Substitutions in a minibinder against the pks12 starter acyltransferase domain

The target is the starter acyltransferase domain of the non-reducing polyketide synthase pks12 from Talaromyces marneffei: TDTMSGMISLPLLTIMQIVQYFQYLETREITHSQFVEEIRIGGAQGYCGGLLPAAAIAASRNEDEVVHNAGIALRLALAIGAYAELGDDENIPGPTTVVLRTKYSGQAEEIVSKFPGTYISAITDPETISIVGPVNVVEELRAYAEGQGIKATKLHLRGKVH

The starting design is a 69-residue minibinder: REETAVEPFDADERVVLDLLTFLEALGPPVEVGGATIFTYQLSKRVTYEFRVIYDPRTERATMTITIRH

Computed backbone of the complex, before any changes:
């Protein structure tokens, strides 16, 4: 059976997961800040949307940041969806990938949580993790990682999205 | 070439306002005939249009996504 293309389905999924988060906060009658405090106190294992929306929510301290970071996630989903379908023929700017040589398990997840709009795209081995995101955010992530002594190699991948 | 998807969903006014605020990341909204429309030019040839219609009496919203390329 035919389904909608990734050009539509990825942005749609991203938007609806963010809407579902807004609905969750409304139903719980809490703010994003209160939700983050509940996670801190009670341990928030198990709250998980899709990778892009979940990263945007996790990186945010307050509602304004959620809105801002969701916008970044949406623009990334639009680029990924269109690039995957149309490739270089449409001269669409692709997302940027950085490869980290991490020092311990979970380090890449910690770093991604600090940079909204980024997500882990590949785990080549336990110490080699690929992170993708908008070019400006990835540049900030790379600088942060190098400041922590983590080797971060930027890749310019064209036409390859996994 | 054009592809369109229509997604209806339940939402109260607060959720819809949050959605509209979030979509401002794509560009300024335009109000046309009861719909709020956002246009995002991904490239010279690829344009997305997001159209949101909200009915507060039923607490139902509809988002329409159109891509032209």
């Amino acid at each position: 059976t035919d389904t909608m293309s990734g050009m539509i389905s990825l942005p749609l999924l991203t938007i609806m997961q963010i809407v579902q988060y807004f609905q969750y906060l409304e139903t719980r009658e809490i703010t994003h800040s209160q939700f983050v405090e509940e996670i801190r106190i009670g341990g928030a294992q198990g709250y998980c949307g899709g990778l892009l929306p979940a990263a945007a929510i996790a990186a945010s301290r307050n509602e304004d940041e959620v809105v801002h970071n969701a916008g970044i996630a949406l623009r990334l989903a639009l680029a990924i969806g269109a690039y995957a379908e149309l490739g270089d023929d449409e001269n669409i700017p692709g997302p940027t990938t950085v490869v980290l040589r991490t020092k311990y398990s979970g380090q890449a997840e910690e770093i991604v949580s600090k940079f909204p709009g980024t997500y882990i795209s590949a785990i080549t081995d336990p110490e080699t993790i690929s992170i993708v995101g908008p070019v400006n955010v990835v540049e900030e992530l790379r600088a942060y990682a190098e400041g922590q002594g983590i080797k971060a190699t930027k890749l310019h991948l064209r036409g390859k999205v996994h | 070439r054009e592809e369109t998807a229509v997604e209806p969903f339940d939402a109260d006014e607060r959720v819809v306002l949050d959605l509209l605020t979030f979509l401002e990341a794509l560009g300024p909204p335009v109000e046309v005939g009861g719909a709020t429309i956002f246009t995002y030019q991904l490239s010279k040839r690829v344009t997305y249009e997001f159209r949101v219609i909200y009915d507060p009496r039923t607490e139902r919203a509809t988002m329409t996504i159109t891509i032209r390329h």

The site is a mostly helical surface. It includes the target's hydrophobic Met7, Ile8, Leu12, Ile15, Met16, Val19, Phe22, Leu74 and Leu78, along with its polar or charged Gln23, Glu26, Glu63, Arg75 and Glu90. The binder covers it with a helix and several strands. All structures and binding outcomes here come from computation, not experiment.

Each variant makes one substitution in the binder and is compared with the template, the best design so far.

Is p.Leu42Met expected to enhance or reduce affinity?

Prediction: It reduces affinity slightly. On the binder's third strand, Leu42 rests against target Ala79 and Ile92. Methionine keeps both and adds target Leu78 and Ala82, but binder Tyr40 and Val46 lose their contacts with target Arg75 and Ile92, respectively. The longer side chain may gain its reach at its neighbours' expense.

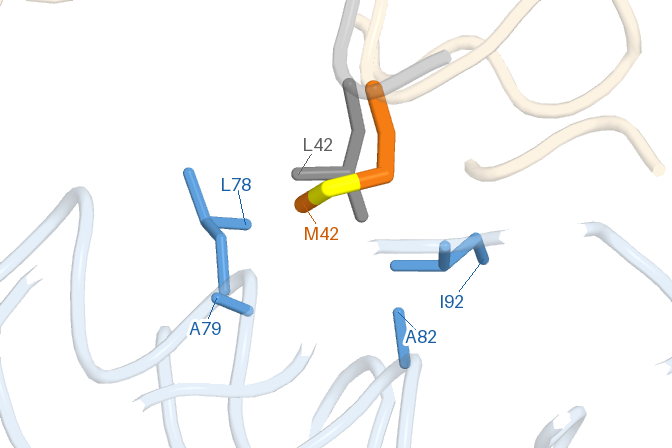
Close-up of p.Leu42Met, with the old side chain gray, the new one orange, and target Leu78, Ala79, Ala82 and Ile92 blue. The close-ups each come from a single predicted structure, whose polar contacts are dashed; the text counts only contacts that most of the models share.

Should p.Arg45His be considered a predicted gain-of-binding variant?

Prediction: No, it loses a little binding. Binder Arg45, in a loop, grazes target Asp89 and Glu90, whereas histidine makes no lasting contact. A long, positive side chain probably suits this acidic patch better than a shorter, mostly neutral one.

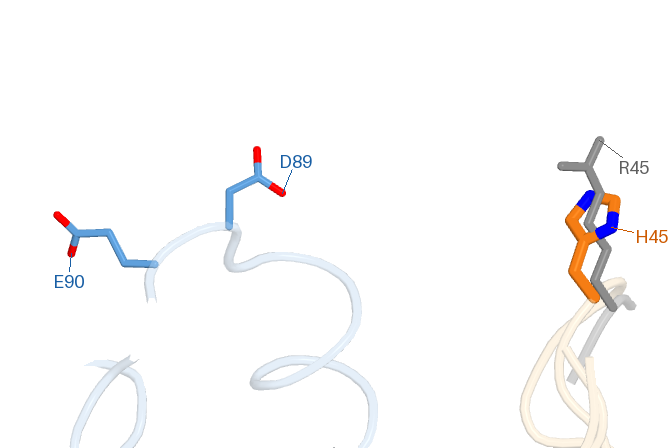
The p.Arg45His substitution beside target Asp89 and Glu90.

Can p.Phe22Val be expected to out-bind the template?

Prediction: Yes, slightly, and it becomes the new template. From the binder's helix, phenylalanine touches target Ile15, Ile18, Phe22, Ala70, Gly71 and Leu74. Valine retains only Ile18, while binder Thr21 now meets target Val67. The smaller side chain may let the helix settle more comfortably, despite touching less itself.

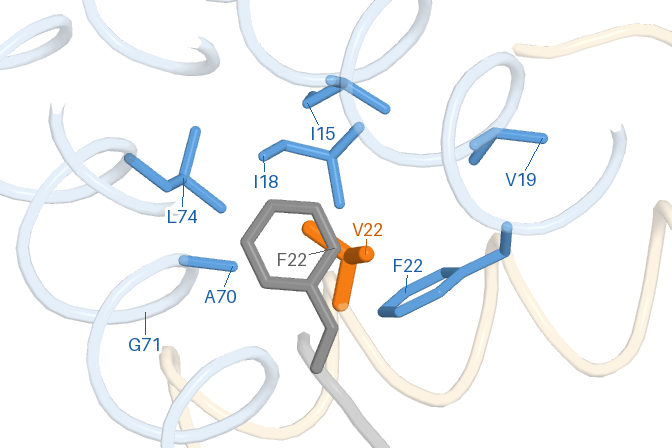
The p.Phe22Val substitution among target Ile15, Ile18, Val19, Phe22, Ala70, Gly71 and Leu74.

Does p.Asp12Ser help modelled binding, hurt it, or leave it unchanged?

Prediction: It helps, and is carried forward. Binder Asp12, in a loop, has no stable contact in the template, though it lies near target Glu26 in the starting design. Serine hydrogen-bonds to that glutamate, and the backbone of binder Asp10 bonds to target Gln23. Removing a negative charge near an acidic residue plausibly contributes.

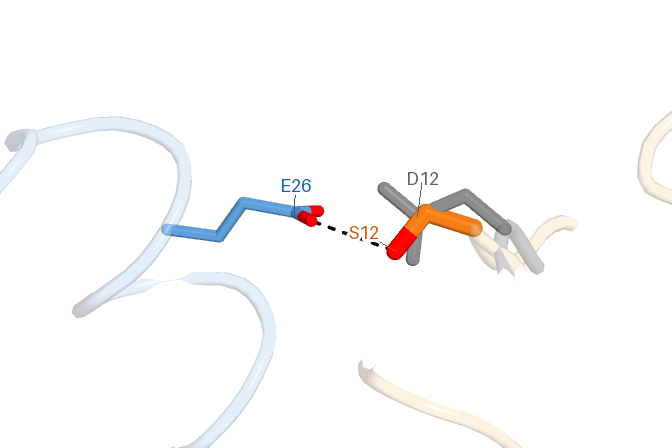
The p.Asp12Ser substitution near target Glu26, with the old binder laid onto the new pose.

Is p.Val15Met expected to raise or lower affinity?

Prediction: Neither. Val15, in the binder's helix, lies against target Phe22 and Gln23. Methionine exchanges the Phe22 contact for one with target Glu26, and binder Asp10 loses its backbone bond to Gln23. Extra length seems only to redistribute the contacts.

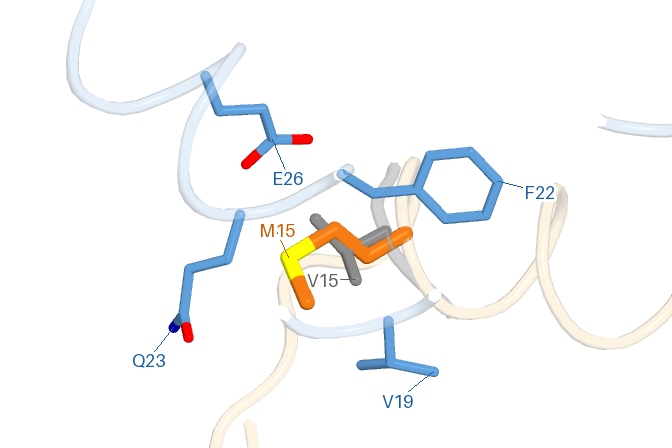
The p.Val15Met substitution with target Val19, Phe22, Gln23 and Glu26.

Should p.Met63Trp count as a predicted gain of binding?

Prediction: No, it loses binding. On the binder's fifth strand, Met63 touches target Ile15 and Met16. Tryptophan adds target Leu12 and Val19, but binder Glu7 and Phe9 lose hold of Met16, and binder Leu19 of Ile15. The bulky double ring probably crowds side chains that already cover this patch.

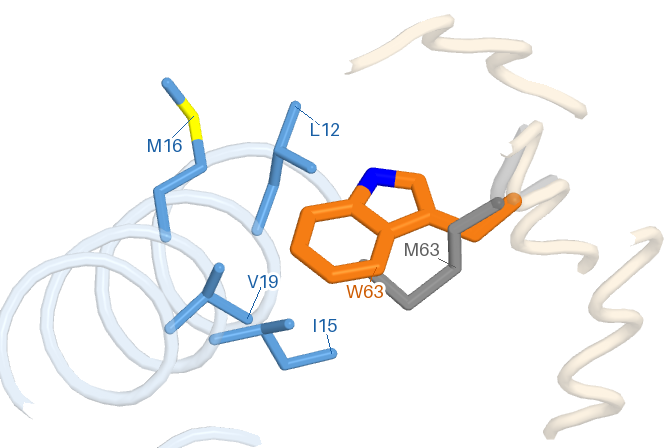
The p.Met63Trp substitution with target Leu12, Ile15, Met16 and Val19.

Can p.Tyr48Leu surpass the template in computed binding?

Prediction: No, it falls short. Tyr48, on the binder's fourth strand, sits against target Met7 and Leu78 and hydrogen-bonds to the Met7 backbone. Leucine keeps only the Leu78 contact. Both the ring's reach and its hydroxyl may matter, although this variant cannot separate them.

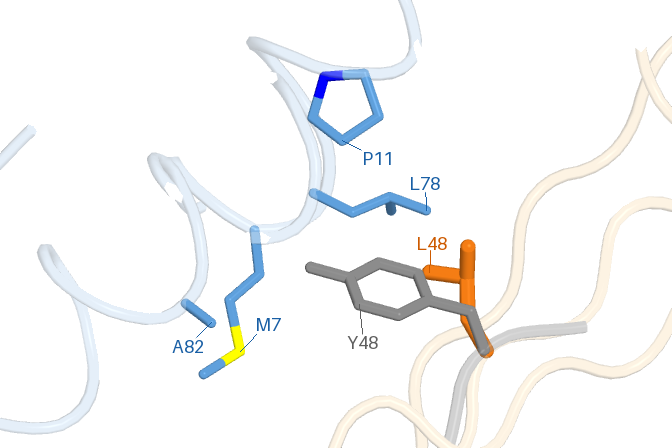
The p.Tyr48Leu substitution with target Met7, Pro11, Leu78 and Ala82.

How does p.Met63Phe rate: helpful, harmful or neutral?

Prediction: Neutral. Phenylalanine keeps this strand position's contact with target Ile15 and trades target Met16 for Leu12. The neighbouring contacts that tryptophan disrupts survive, suggesting that there is room for a single ring but no advantage in it.

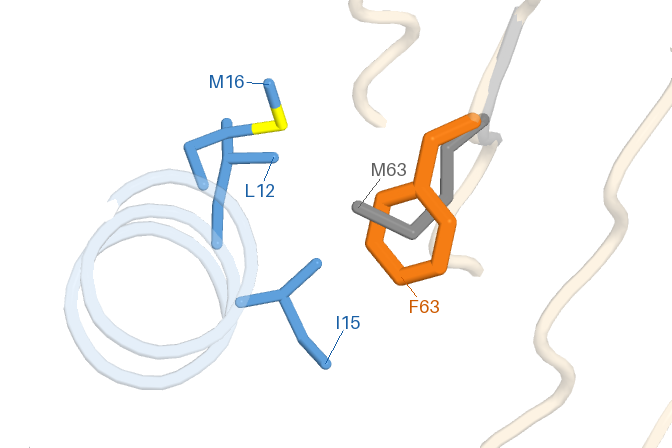
The p.Met63Phe substitution with target Leu12, Ile15 and Met16.

Is p.Val15Ala expected to be affinity-enhancing or affinity-reducing?

Prediction: Neither. Alanine still touches target Gln23 but no longer reaches target Phe22, and the backbone bond to Gln23 passes from binder Asp10 to Ser12. With both smaller and longer side chains tolerated, this helix position appears undemanding.

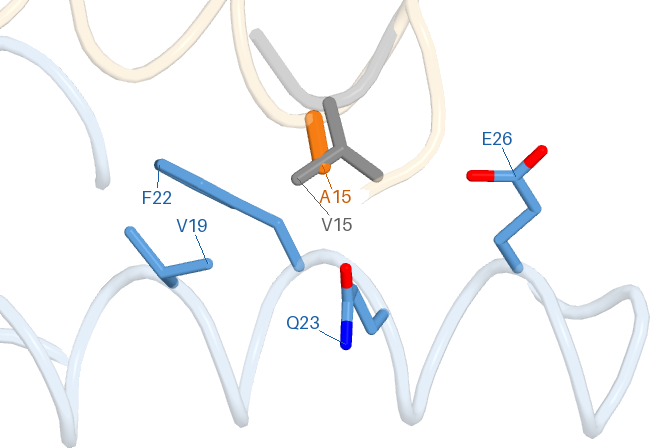
The p.Val15Ala substitution with target Val19, Phe22, Gln23 and Glu26.

Should p.Leu42Tyr be classed as a predicted gain-of-binding variant?

Prediction: No, binding is about the same. In this template, binder Leu42 touches target Ala79. Tyrosine preserves that contact and adds target Ala82, while binder His69 parts from target Leu86. The small alanines seem to leave space for a ring without rewarding it.

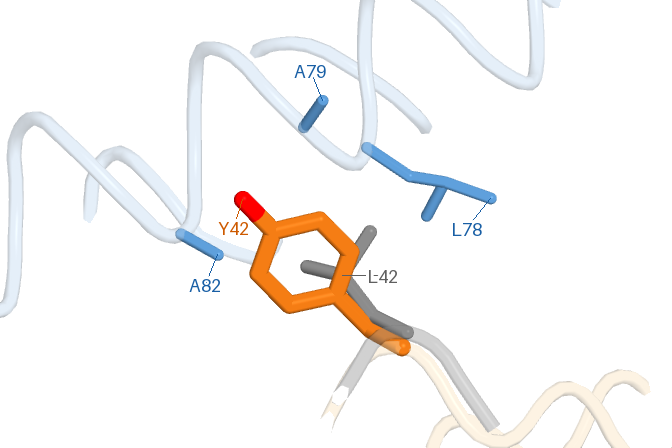
The p.Leu42Tyr substitution with target Leu78, Ala79 and Ala82.

Can p.Asp18Arg be expected to out-bind the template?

Prediction: Yes, it can, and it becomes the template. Asp18, in the binder's helix, leans on target Phe22. Arginine does too, and also reaches target Glu63 to form a salt bridge. No other contacts change, so the likely cause is a long, positive side chain replacing a short, negative one near an acidic residue.

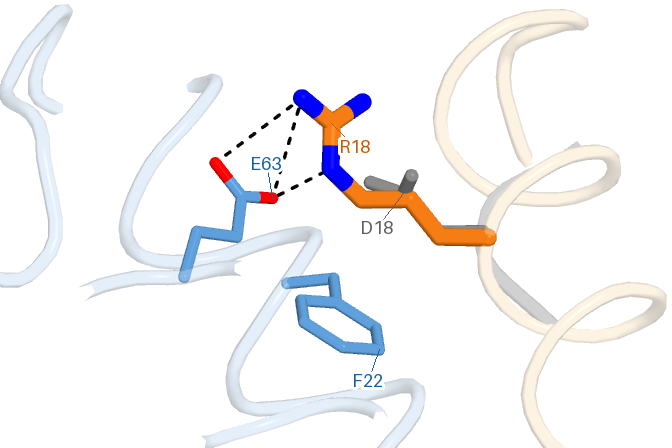
The p.Asp18Arg substitution with target Phe22 and Glu63.

Does p.Ala11Ile help, hurt or make no difference?

Prediction: It makes little difference. Ala11, in a binder loop, only brushes target Gln23. Isoleucine finds a hydrophobic partner in target Val19, but binder Val15 shifts from target Gln23 to Glu26, and binder Tyr40 loses target Arg75. The gains and losses may cancel.

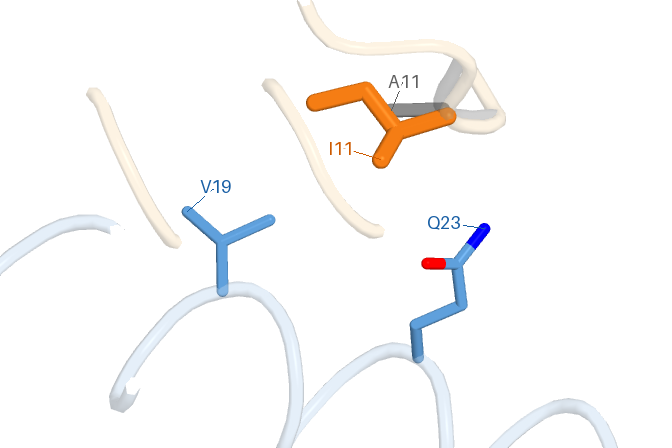
The p.Ala11Ile substitution with target Val19 and Gln23.

Is p.His69Phe expected to strengthen or weaken binding?

Prediction: Neither. At the end of the binder's fifth strand, either ring lies against target Met7 and Leu86, so histidine's polar atoms seem dispensable. Elsewhere, binder Ser43 gains a hydrogen bond to the backbone of target Asn91, while binder Glu3 loses one to the backbone of target Ser5.

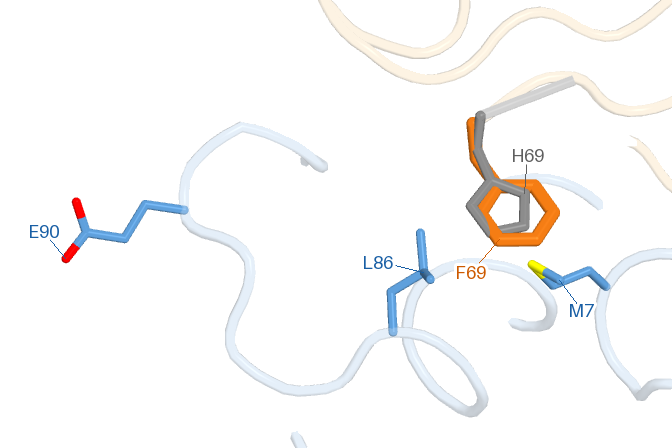
The p.His69Phe substitution with target Met7, Leu86 and Glu90.

Should p.Leu42Thr be considered a predicted gain of binding?

Prediction: No, it loses binding. Threonine touches target Ala82 in place of Ala79, and binder Glu3 and His69 lose contacts farther away. Leucine, methionine and tyrosine all reach Ala79 from this strand position, so threonine may be too short or too polar to cover the patch.

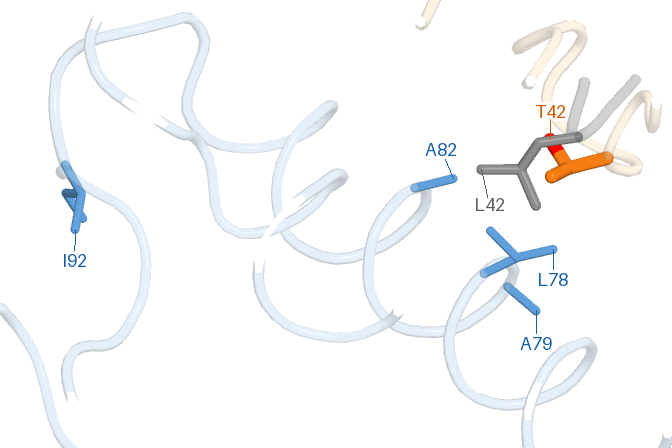
The p.Leu42Thr substitution with target Leu78, Ala79, Ala82 and Ile92.

Can p.Ser12Trp beat the template in modelled binding?

Prediction: No, it ties. Serine's hydrogen bond to target Glu26 disappears, but tryptophan lies against target Glu26 and Thr27, and its backbone bonds to target Gln23. Since such different uncharged residues fare alike in this loop, being rid of aspartate may matter more than any particular hydrogen bond.

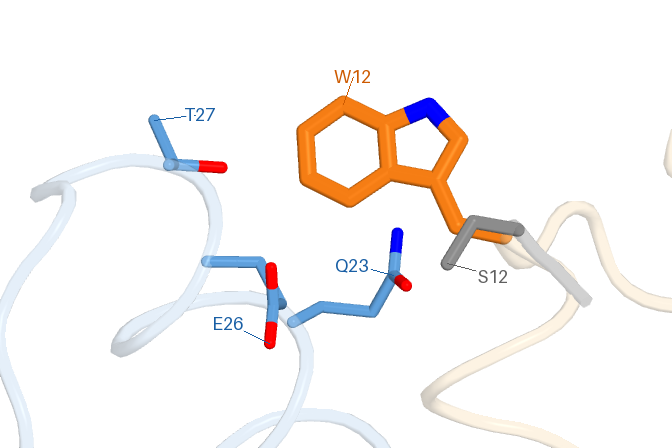
The p.Ser12Trp substitution with target Gln23, Glu26 and Thr27.

How does p.Gly33Asp rate: helpful, harmful or neutral?

Prediction: Neutral. Neither glycine nor aspartate makes a lasting target contact from this binder loop. Some contacts appear elsewhere, but the added charge is probably too remote to matter.

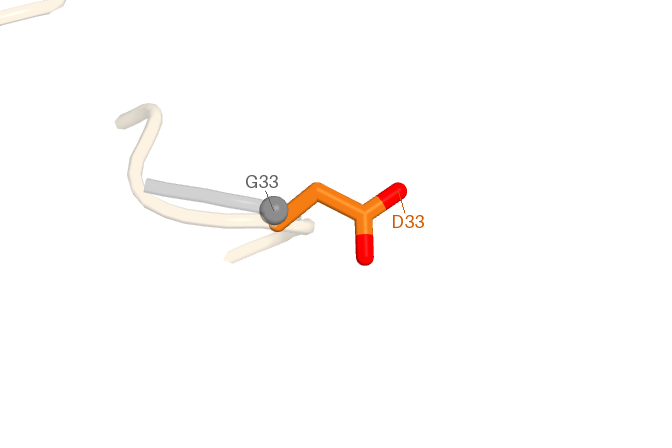
The p.Gly33Asp substitution, with no target residue close enough to be drawn.

Is p.Val22Tyr expected to enhance or reduce affinity?

Prediction: It reduces affinity greatly. Binder Val22 by now nestles among target Ile15, Phe22, Val67 and Ala70. Tyrosine touches target Ile15, Ile18, Ala70, Gly71 and Leu74, much like the starting phenylalanine, and binder Thr21 loses target Val67. Phenylalanine trails valine only slightly in the earlier comparison, so bulk alone is an unlikely explanation. Burying a hydroxyl without a partner in this hydrophobic pocket may add a heavy cost.

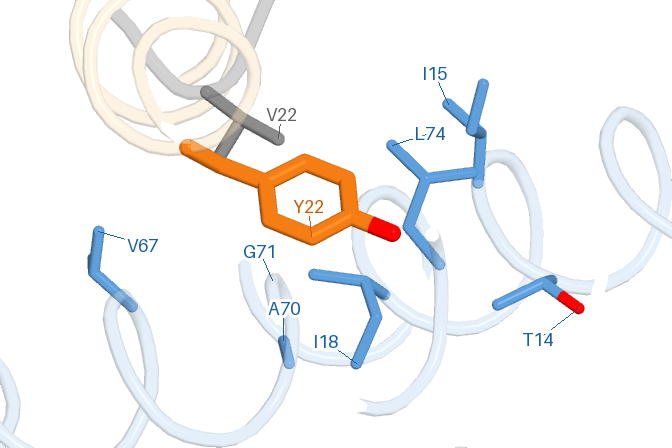
The p.Val22Tyr substitution among target Thr14, Ile15, Ile18, Val67, Ala70, Gly71 and Leu74.

Should p.Arg14Glu count as a predicted gain-of-binding variant?

Prediction: No, the effect is neutral. Arg14, in the binder's helix, skims target Glu26 and Glu63, and glutamate skims only Glu26. These contacts may be too marginal for charge reversal to matter, or gains elsewhere may compensate, such as a hydrogen bond from binder Tyr40 to target Arg75.

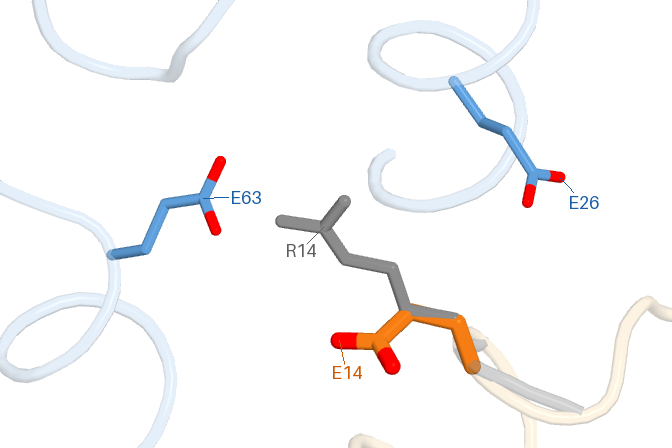
The p.Arg14Glu substitution with target Glu26 and Glu63.

Can p.Arg14Asn be expected to out-bind the template?

Prediction: No, it falls short. Like glutamate, asparagine keeps a faint contact with target Glu26 and loses the one with target Glu63. Loss of positive charge is not a sufficient reason, given that glutamate is tolerated, and the contacts do not explain the result.

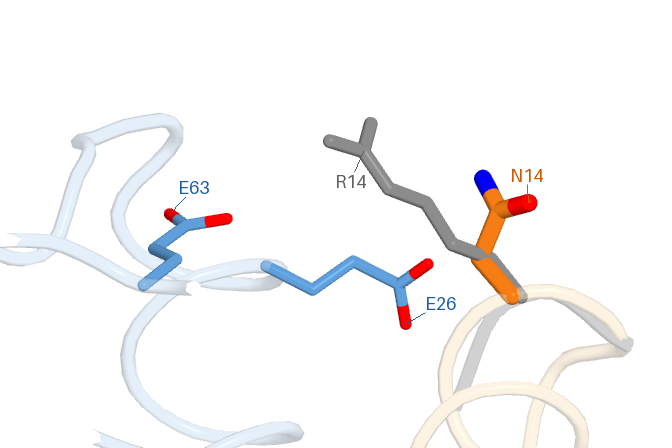
The p.Arg14Asn substitution with target Glu26 and Glu63.

The best design carries p.Phe22Val, p.Asp12Ser and p.Asp18Arg, and is predicted to bind far better than the start, with a confidently modelled interface: REETAVEPFDASERVVLRLLTVLEALGPPVEVGGATIFTYQLSKRVTYEFRVIYDPRTERATMTITIRH

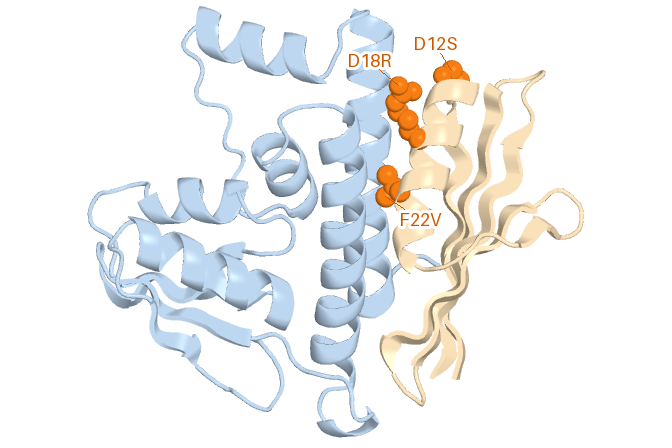
The whole final complex, with the target pale blue, the binder pale orange, and the side chains that differ from the start as orange spheres.

The predictions favor a binder that covers the target's hydrophobic helices without crowding them. At binder position 22, small, nonpolar valine does best, with phenylalanine slightly behind and tyrosine far behind. Position 63 accepts methionine or phenylalanine against target Ile15, but tryptophan appears too large. Position 48 favors tyrosine, which spans target Met7 and Leu78 and bonds to the backbone, over leucine. Position 42 does best with leucine or tyrosine against target Ala79, while methionine is slightly worse and threonine plainly so.

Near the target's acidic residues, the predictions favor avoiding aspartate at binder positions 12 and 18. An uncharged residue suits position 12 beside target Glu26, and arginine at 18 pairs with target Glu63. That charge preference does not extend to binder position 14, where arginine and glutamate fare alike and asparagine is the residue to avoid. Binder positions 11, 15, 33 and 69 tolerate the substitutions tried, with no predicted gain.